# Redesigning a minibinder for pyridoxamine 5'-phosphate oxidase

The target is pyridoxamine 5'-phosphate oxidase from Pseudonocardia.

Target sequence: MLVVSDLDEFVAIAHRVVWATLATVDGRNRPRSRVVHPVWERTPDGLLGRVCTRATALKRAHIAHSPYASVSYWDPAHDVAVAECAAAWDPTPERTWPVFRAHPDPVGFDPESVFEGGTAHPQAAVLELRPWRLRWARAADLAAGRGHVVVTIGPPQPNRSPSNPGSTAVEAGR

Starting binder: GGKATPEEEAAIIRYLFRLAEVAVEMDMEFPVLASAAKQLLRENGIDPEPIVARLQPYYFKVLREHDAREAQQ

The two are predicted to dock like this:
């Protein structure tokens, strides 16, 4: 049974570790990853993660091809957290910029610093991450003889067709 | 930790400018670099603000050069 307080444990790990590996899938179904700085919040139905990033043609192609991403946190003190997510671009990122500023350093930051020339940059974007599966373990729990946690948050988003008949993925391998 | 000596501070700053180049190559957005820089500088008793302010335009310079090279391929 999903309990609201359990999701706070995931967020606590994520915000203490701060940096995560984010994996997407390219047009040939190969994994691609990079280090990101996500900010998480509780929602009535689960969690919402937000990544302030440049929406380059390549990243847009990955998400269009496969609207999913995996987020992994690992800390040398042995805290670990993983989120398997549906991924989508925030259609109104200008309404979201305050979210990143609202958290204290090092979780929060000023989105103006992310993009050359600030948030007016044409590629300025927010990638939204909605986990359908979460896993985590806290070193303190393991030391106390408690185990890890696995949570499923509703069913995964229905598979989007990776292309309509006649559509061409723009994945160029750049 | 204690306050860095001037020599240690100079070495940390050189490291951070190299890290900016790595950040661009690894597709890491500036806040990732900035957070790492602030943490390291504060741990060594160095005011992070002026150094992060120098690091930012360098990061974008390197990013522009990187994007230009990618566009030629």
């Amino acid at each position: 049974m999903l309990v609201v307080s359990d999701l706070d444990e995931f967020v606590a790990i994520a915000h203490r570790v701060v940096w995560a590996t984010l994996a997407t899938v390219d047009g040939r179904n190969r994994p691609r990853s990079r280090v990101v700085h996500p900010v998480w919040e509780r929602t009535p139905d689960g969690l919402l993660g937000r990544v302030c990033t440049r929406a380059t043609a390549l990243k847009r192609a990955h998400i269009a091809h496969s609207p999913y991403a995996s987020v992994s946190y690992w800390d040398p003190a042995h805290d670990v957290a993983v989120a398997e997510c549906a991924a989508a671009w925030d259609p109104t990122p200008e309404r979201t910029w305050p979210v990143f500023r609202a958290h204290p350093d090092p979780v929060g930051f000023d989105p103006e610093s992310v993009f050359e020339g600030g948030t007016a940059h044409p590629q300025a974007a927010v990638l939204e991450l909605r986990p359908w599966r979460l896993r985590w373990a806290r070193a303190a729990d393991l030391a106390a003889g408690r185990g890890h946690v696995v949570v499923t948050i509703g069913p995964p988003q229905p598979n989007r067709s990776p292309s309509n008949p006649g559509s061409t993925a723009v994945e160029a391998g750049r | 930790g204690g306050k860095a000596t001037p020599e240690e501070e100079a070495a940390i700053i050189r490291y951070l400018f190299r890290l900016a180049e790595v950040a661009v190559e690894m597709d890491m957005e500036f806040p990732v670099l900035a957070s790492a820089a602030k943490q390291l500088l504060r741990e060594n008793g160095i005011d992070p603000e002026p150094i992060v302010a120098r690091l930012q335009p360098y990061y974008f310079k390197v990013l522009r050069e990187h994007d230009a090279r990618e566009a030629q391929q």

All structures and outcomes here are computed predictions, judged at the binding interface rather than measured.

## Step 1: Met26Glu, Met28Leu and Arg64Tyr

The binder gets glutamate in place of Met26, leucine in place of Met28 and tyrosine in place of Arg64, and comes out behind in the prediction.

The two methionines only graze the target's Arg34 and Val35, whereas Arg64, on the binder's third helix, lies against target Glu116 and forms a salt bridge with it. Tyrosine has no positive charge to offer, which may be the cost. But the variant has no reliable predicted placement, so no single swap can be blamed. The starting design remains the parent sequence, the one the next step builds on.

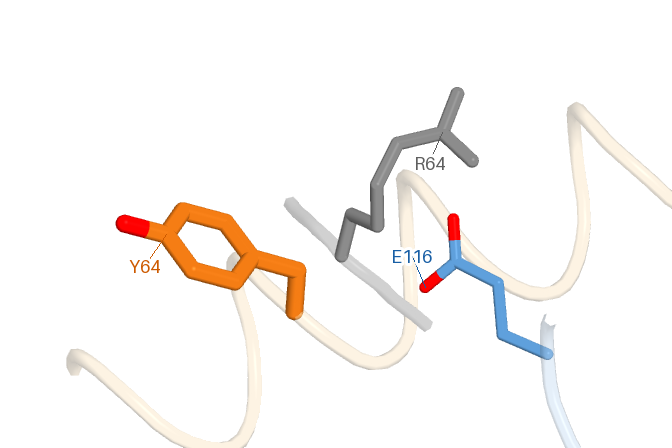
Tyrosine in place of binder Arg64 near target Glu116, with the old side chain gray, the new one orange and the target blue. These views use one predicted model apiece and draw its polar contacts as dashes; the text follows the consensus of the predictions, so the two can differ.

## Step 2: Asp27Phe, Phe30Arg and Asp67Asn

Phenylalanine in place of Asp27, arginine in place of Phe30 and asparagine in place of Asp67 make a far poorer predicted binder.

In the parent sequence, the loop residue Asp27 pairs with target Lys59, and Asp67 on the third helix pairs with target Arg54. Phe30 hardly reaches the target. Removing both acids and adding a positive charge plausibly suits this basic patch badly, though the new complex is too uncertain to confirm it. The swaps are dropped.

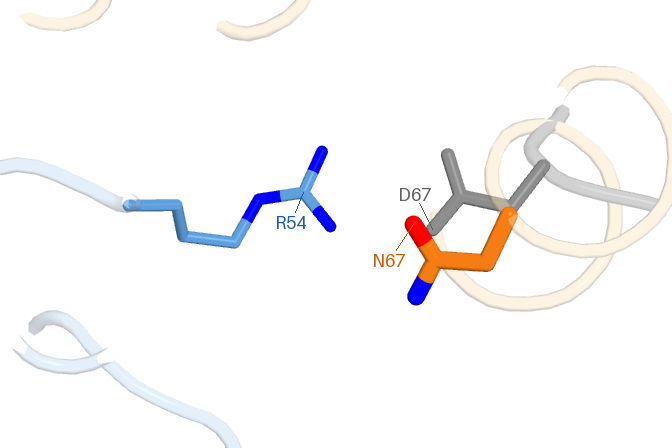
Asparagine in place of binder Asp67 beside target Arg54, with the variant overlaid on the earlier design's pose.

## Step 3: Gln56Tyr and Glu70Lys

With tyrosine in place of Gln56 and lysine in place of Glu70, both on the third helix, the prediction is essentially unchanged.

The tyrosine rests on target Ser113 as the glutamine does, and adds a hydrogen bond to the backbone of target Phe115. Position 70 has no lasting contact with either charge. The extra bond brings no clear benefit, and the parent sequence stays.

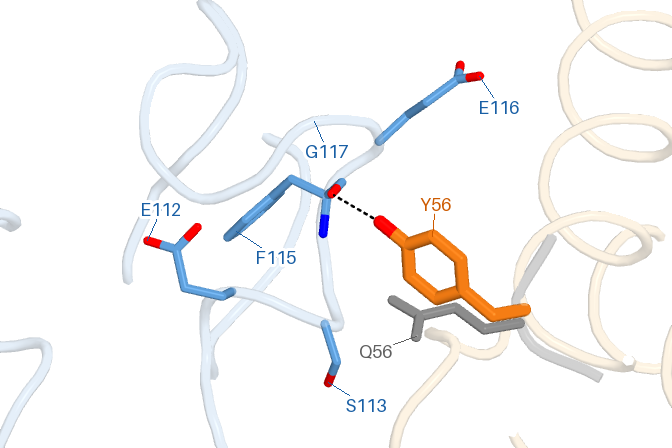
Tyrosine in place of binder Gln56, near target Ser113, Phe115 and Glu116.

## Step 4: Met28Asp, Pro31Ala and Ala36Val

This step puts aspartate in place of Met28, alanine in place of Pro31 and valine in place of Ala36. It performs about as well as the parent sequence in silico.

In the binder's loop, Asp28 gains a hydrogen bond to the backbone of target Val35. On the second helix, Ala31 keeps the proline's contact with target Phe109 but loses Val114, while Val36 still meets target Trp19. Binder Lys38 also loses its salt bridge to target Asp105. Gains and losses may cancel, and nothing is carried forward.

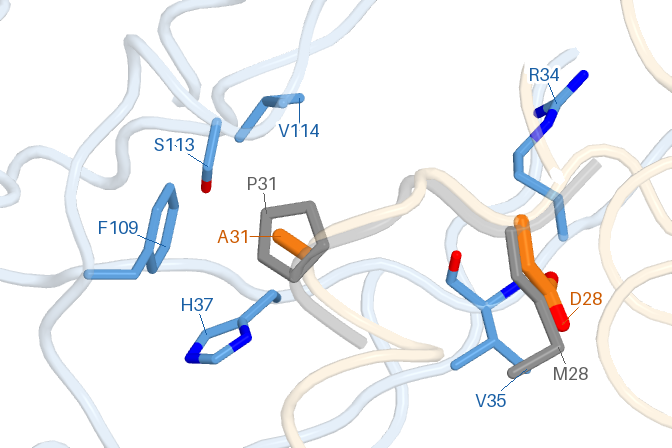
Alanine in place of binder Pro31 and aspartate in place of Met28, near target Val35, Phe109 and Val114.

## Step 5: Ala36Val

On its own, valine in place of Ala36 leaves the modelled interaction about level.

The alanine sits against target Trp19, but this time the valine makes no consistent contact. Extra bulk here seems to offer nothing, so the parent sequence keeps its alanine.

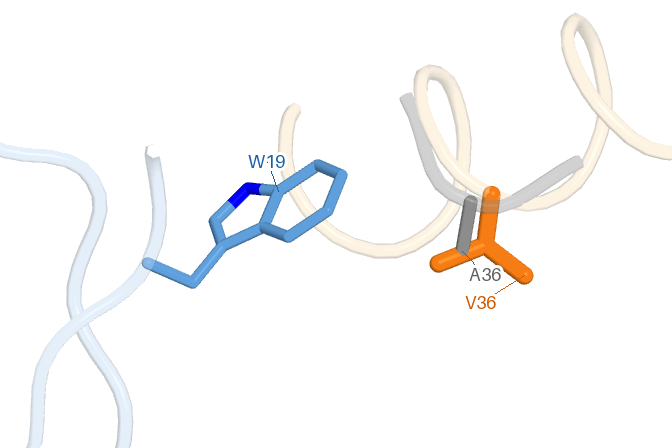
Valine in place of binder Ala36, with target Trp19.

## Step 6: Ser35Asp

Aspartate in place of Ser35, on the second helix, is expected to make little difference.

Both side chains lie against target Trp19, and the aspartate adds hydrogen bonds to that residue and to target His37. It also brings a negative charge close to target Asp105, and the repulsion may offset the new bonds. Ser35 stays.

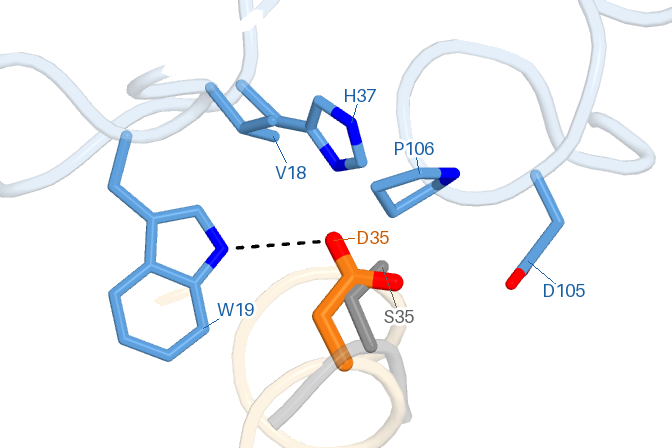
Aspartate in place of binder Ser35, near target Trp19, His37 and Asp105.

## Step 7: Glu29Tyr, Val32Tyr and Gln39Tyr

A variant with tyrosine in place of each of Glu29, Val32 and Gln39 underperforms in silico.

Glu29 is a well-connected loop residue: it hydrogen-bonds to the target's Thr53 and Arg54 backbone, touches Val114 and pairs with Lys59. Binder Val32 nestles against target Trp19 and Val36, while Gln39 just brushes Trp19. Large rings may crowd these sites as well as removing a useful charge, but the variant cannot be placed with confidence, so this remains a guess. The parent sequence stands.

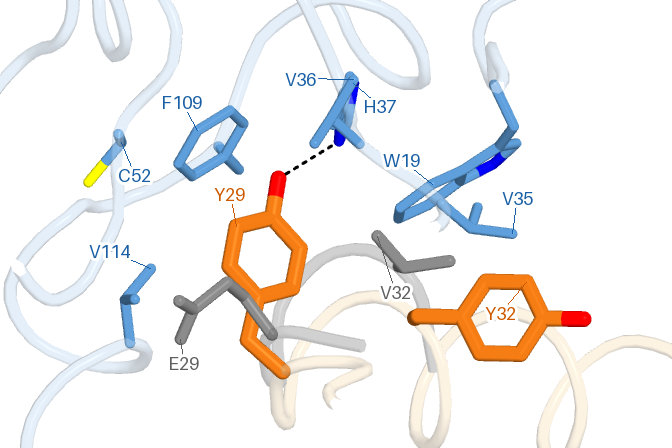
Tyrosines in place of binder Glu29 and Val32, near target Trp19, Val36 and Val114.

## Step 8: Glu29Asp and Gln39Leu

A variant with aspartate in place of Glu29 and leucine in place of Gln39 outperforms the parent sequence in silico.

The shorter acid keeps the hydrogen bond to target Thr53 and still touches Thr53 and Val114, although in this model it gives up the target's Arg54 backbone and Lys59. On the second helix, Leu39 settles against target Trp19, which the glutamine scarcely reaches. A nonpolar side chain on an indole ring is a plausible source of the gain, but neither swap is tested alone. Both enter the parent sequence.

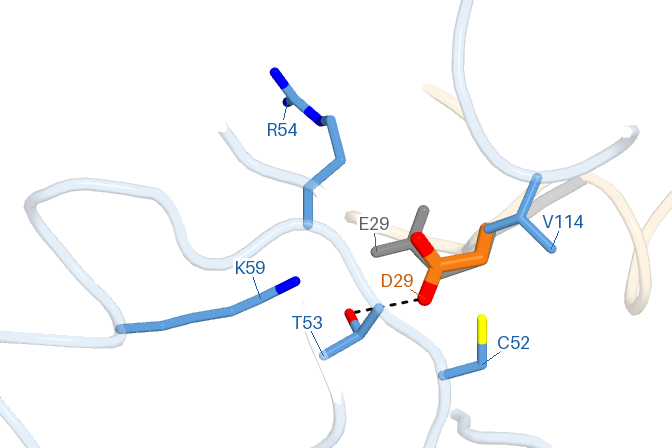
Aspartate in place of binder Glu29, near target Thr53, Arg54, Lys59 and Val114.

## Step 9: Asp29Asn, Leu39Pro and Asp67Asn

With asparagine in place of Asp29, proline in place of Leu39 and asparagine in place of Asp67, the modelled interaction gets much weaker.

Asn29 leaves target Thr53 and bonds to the backbone of neighbouring Cys52. Pro39 loses target Trp19, and proline also tends to disrupt helices. Neutral Asn67 cannot keep the salt bridge to target Arg54. Elsewhere, binder Arg42 and Gln56 lose their links to target Asp105 and Ser113. New contacts from binder Asp27 to target Arg54 and from Pro31 to target Ser113 evidently do not compensate, and the variant is set aside.

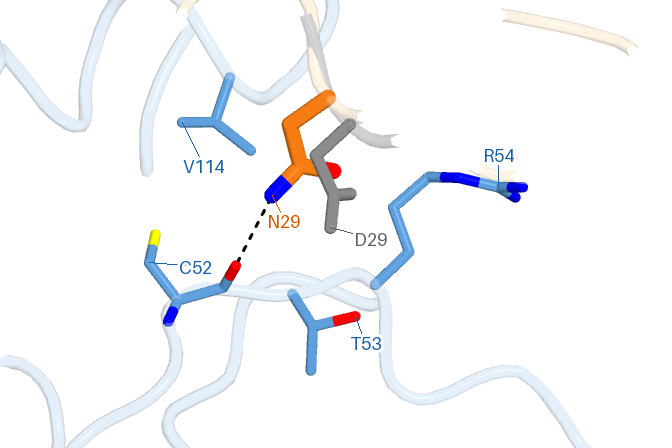
Asparagine in place of binder Asp29, with target Cys52, Thr53, Arg54 and Val114.

## Step 10: Asp29Asn and Arg42Asn

Asparagine in place of Asp29 returns, now with asparagine in place of Arg42. The pair is expected to hurt badly.

Asn29 again trades target Thr53 for the Cys52 backbone. On the second helix, Asn42 loses the arginine's salt bridge to target Asp105. Binder Lys38 lets go of Asp105 too, Leu39 leaves target Trp19, and Gln56 loses its bond to target Ser113. Two large setbacks now share Asn29, which suggests that the acid matters, though both include other swaps and both break the Arg42 bridge. Neither swap is kept.

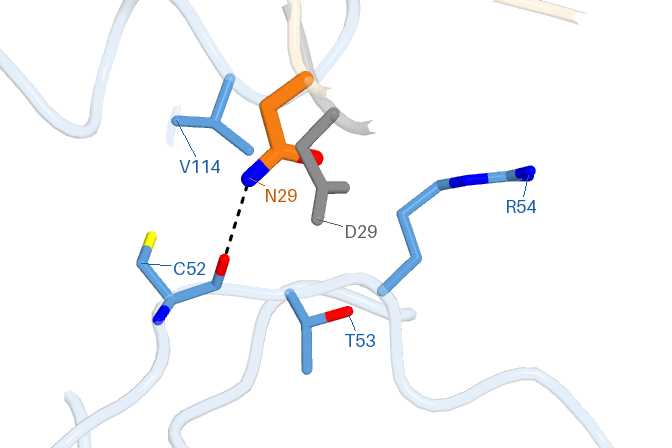
Asparagine in place of binder Asp29 in this variant, near target Cys52, Thr53 and Val114.

## Step 11: Pro31Arg and Val32Thr

Next come arginine in place of Pro31 and threonine in place of Val32, and the design falls far behind in the prediction.

Arg31 lies against the target's His37 and Phe109 and bonds to its Pro106 backbone, but loses Val114. Thr32 stays on target Trp19 and adds a hydrogen bond to it. The adjacent binder loop suffers, however: Met28 comes off target Val35, and Asp29 loses target Thr53 altogether. Accommodating the long arginine may displace that loop, although the threonine could contribute. The parent sequence is unchanged.

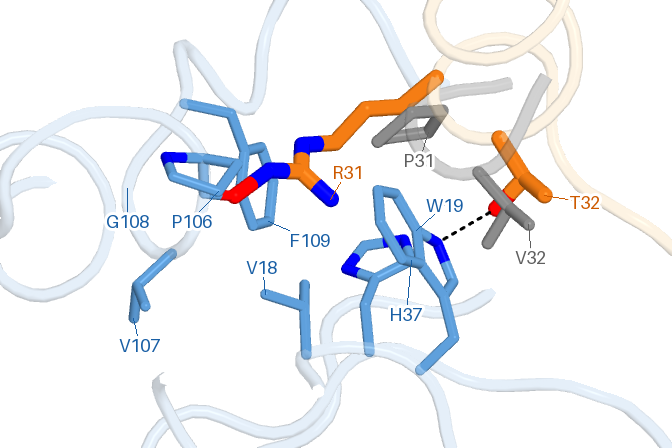
Arginine in place of binder Pro31 and threonine in place of Val32, near target Trp19, His37, Pro106 and Phe109.

## Step 12: Ala10Glu, Pro57Glu and Glu70Met

Glutamate in place of Ala10, glutamate in place of Pro57 and methionine in place of Glu70 give a better predicted binder.

Position 10 is on the first helix and the others are on the third. None holds a contact with the target before or after, so their own contacts do not explain the result. Elsewhere, the backbone of binder Pro31 gains a hydrogen bond to target His37, Ser35 bonds to target Trp19 and Ala36 meets the same ring, while Met28 loses target Val35. The effect may be indirect, perhaps from relieving a helix of its proline. All three swaps join the parent sequence.

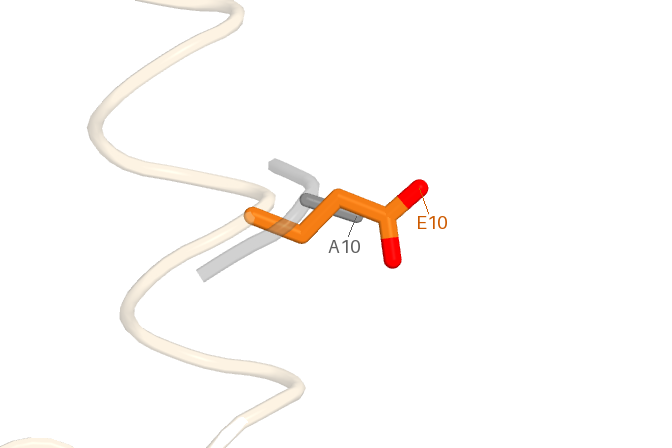
Glutamate in place of binder Ala10, with no target residue near enough to draw.

## Step 13: Ala36Gly and Asp67Tyr

With glycine in place of Ala36 and tyrosine in place of Asp67, the modelled interaction gets weaker.

Lacking a methyl group, Gly36 only skims target Trp19, and binder Ser35 loses its hydrogen bond there. Glycine may also loosen the helix. Tyr67 lies along target Arg54 and hydrogen-bonds to it, possibly a poor substitute for the salt bridge. Binder Phe30 gains a contact with target Ser113, apparently too little to make up the difference. Both swaps are discarded.

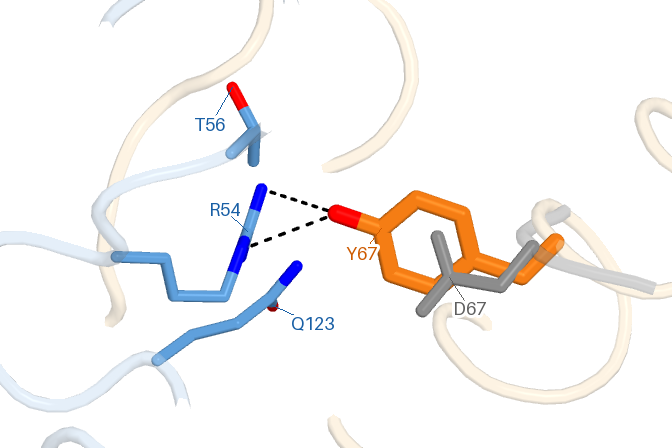
Tyrosine in place of binder Asp67, with target Arg54, Thr56 and Gln123.

## Step 14: Asp29Glu, Val32Leu and Phe60Leu

Glutamate in place of Asp29, leucine in place of Val32 and leucine in place of Phe60 together underperform by a wide margin in silico.

The variant has no dependable pose, so only the old contacts offer clues. In the current parent sequence, Asp29 reaches the target's Thr53, Arg54 backbone and Lys59. Val32 fits against target Trp19, Val35 and Val36, and Phe60 on the third helix covers target Val114, Phe115 and Glu116. Since the starting design accommodates Glu29, suspicion falls more on the leucines: one is bulkier than valine, and the other lacks phenylalanine's broad, flat face. None of the swaps is retained.

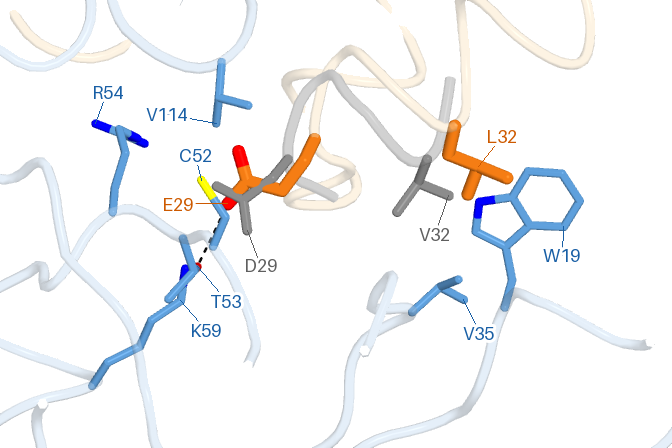
Glutamate in place of binder Asp29 and leucine in place of Val32, near target Trp19, Val35, Thr53 and Lys59.

## Step 15: Pro31Ser

Serine in place of Pro31, near the start of the second helix, comes out ahead in the prediction.

Ser31 keeps the backbone hydrogen bond to target His37 and the contact with target Phe109, and its hydroxyl adds a hydrogen bond to His37. It gives up proline's packing against target His37 and Val114. Also lost are the links from binder Asp29 to target Lys59 and from Val32 to target Val35, along with the Ser35 hydrogen bond to target Trp19. As a lone swap, serine earns the credit, probably because it offers the histidine a polar partner without adding bulk. It is carried forward.

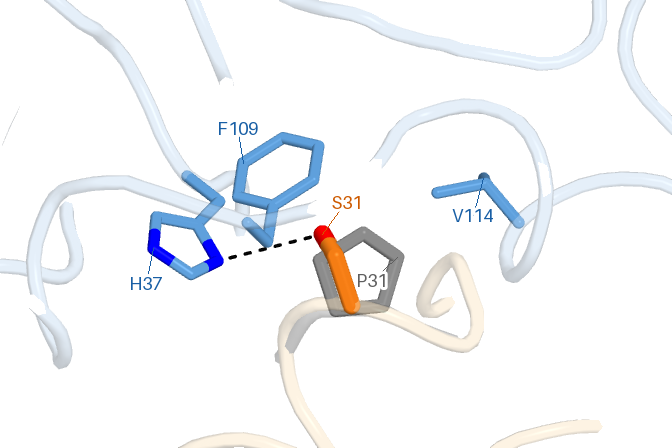
Serine in place of binder Pro31, with target His37, Phe109 and Val114.

## The final design

The best design overall is the one from step 15. It differs from the start at Glu10, Asp29, Ser31, Leu39, Glu57 and Met70, and is a far better predicted binder, with a confidently modelled interface.

Final sequence: GGKATPEEEEAIIRYLFRLAEVAVEMDMDFSVLASAAKLLLRENGIDPEPIVARLQEYYFKVLREHDARMAQQ

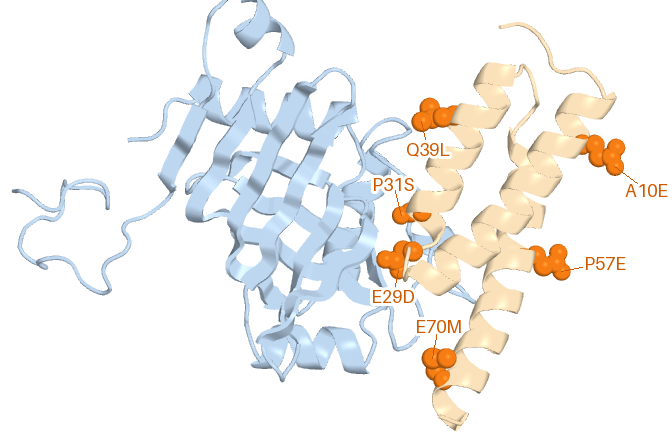
The whole final complex, with the target pale blue, the binder pale orange and side chains that differ from the start as orange spheres.

## What this target wants from a binder

The predictions favor a second helix that surrounds target Trp19 with compact or nonpolar side chains: Val32, Ser35, Ala36 and Leu39. At binder position 31 they favor a small hydrogen-bonding residue facing target His37, the only gain traced to a single swap. On the third helix, the aromatic Phe60 covers target Val114 through Glu116, and Gln56 bonds to the backbone of target Ser113.

Around these contacts, the favored design matches charge with charge. Binder Asp27 pairs with target Arg34 and Lys59, Asp67 with target Arg54, Arg42 with target Asp105, and Arg64 with target Glu116. An acid at binder position 29 holds the loop against target Thr53.

The predictions disfavor variants that neutralize those charges, enlarge positions 31 or 32, remove the ring at 60, or put glycine at 36 or proline at 39, though each warning comes from combined swaps. Extra hydrogen bonds from positions 28, 35 and 56 bring no clear gain, so a new contact is best judged together with what it disturbs nearby.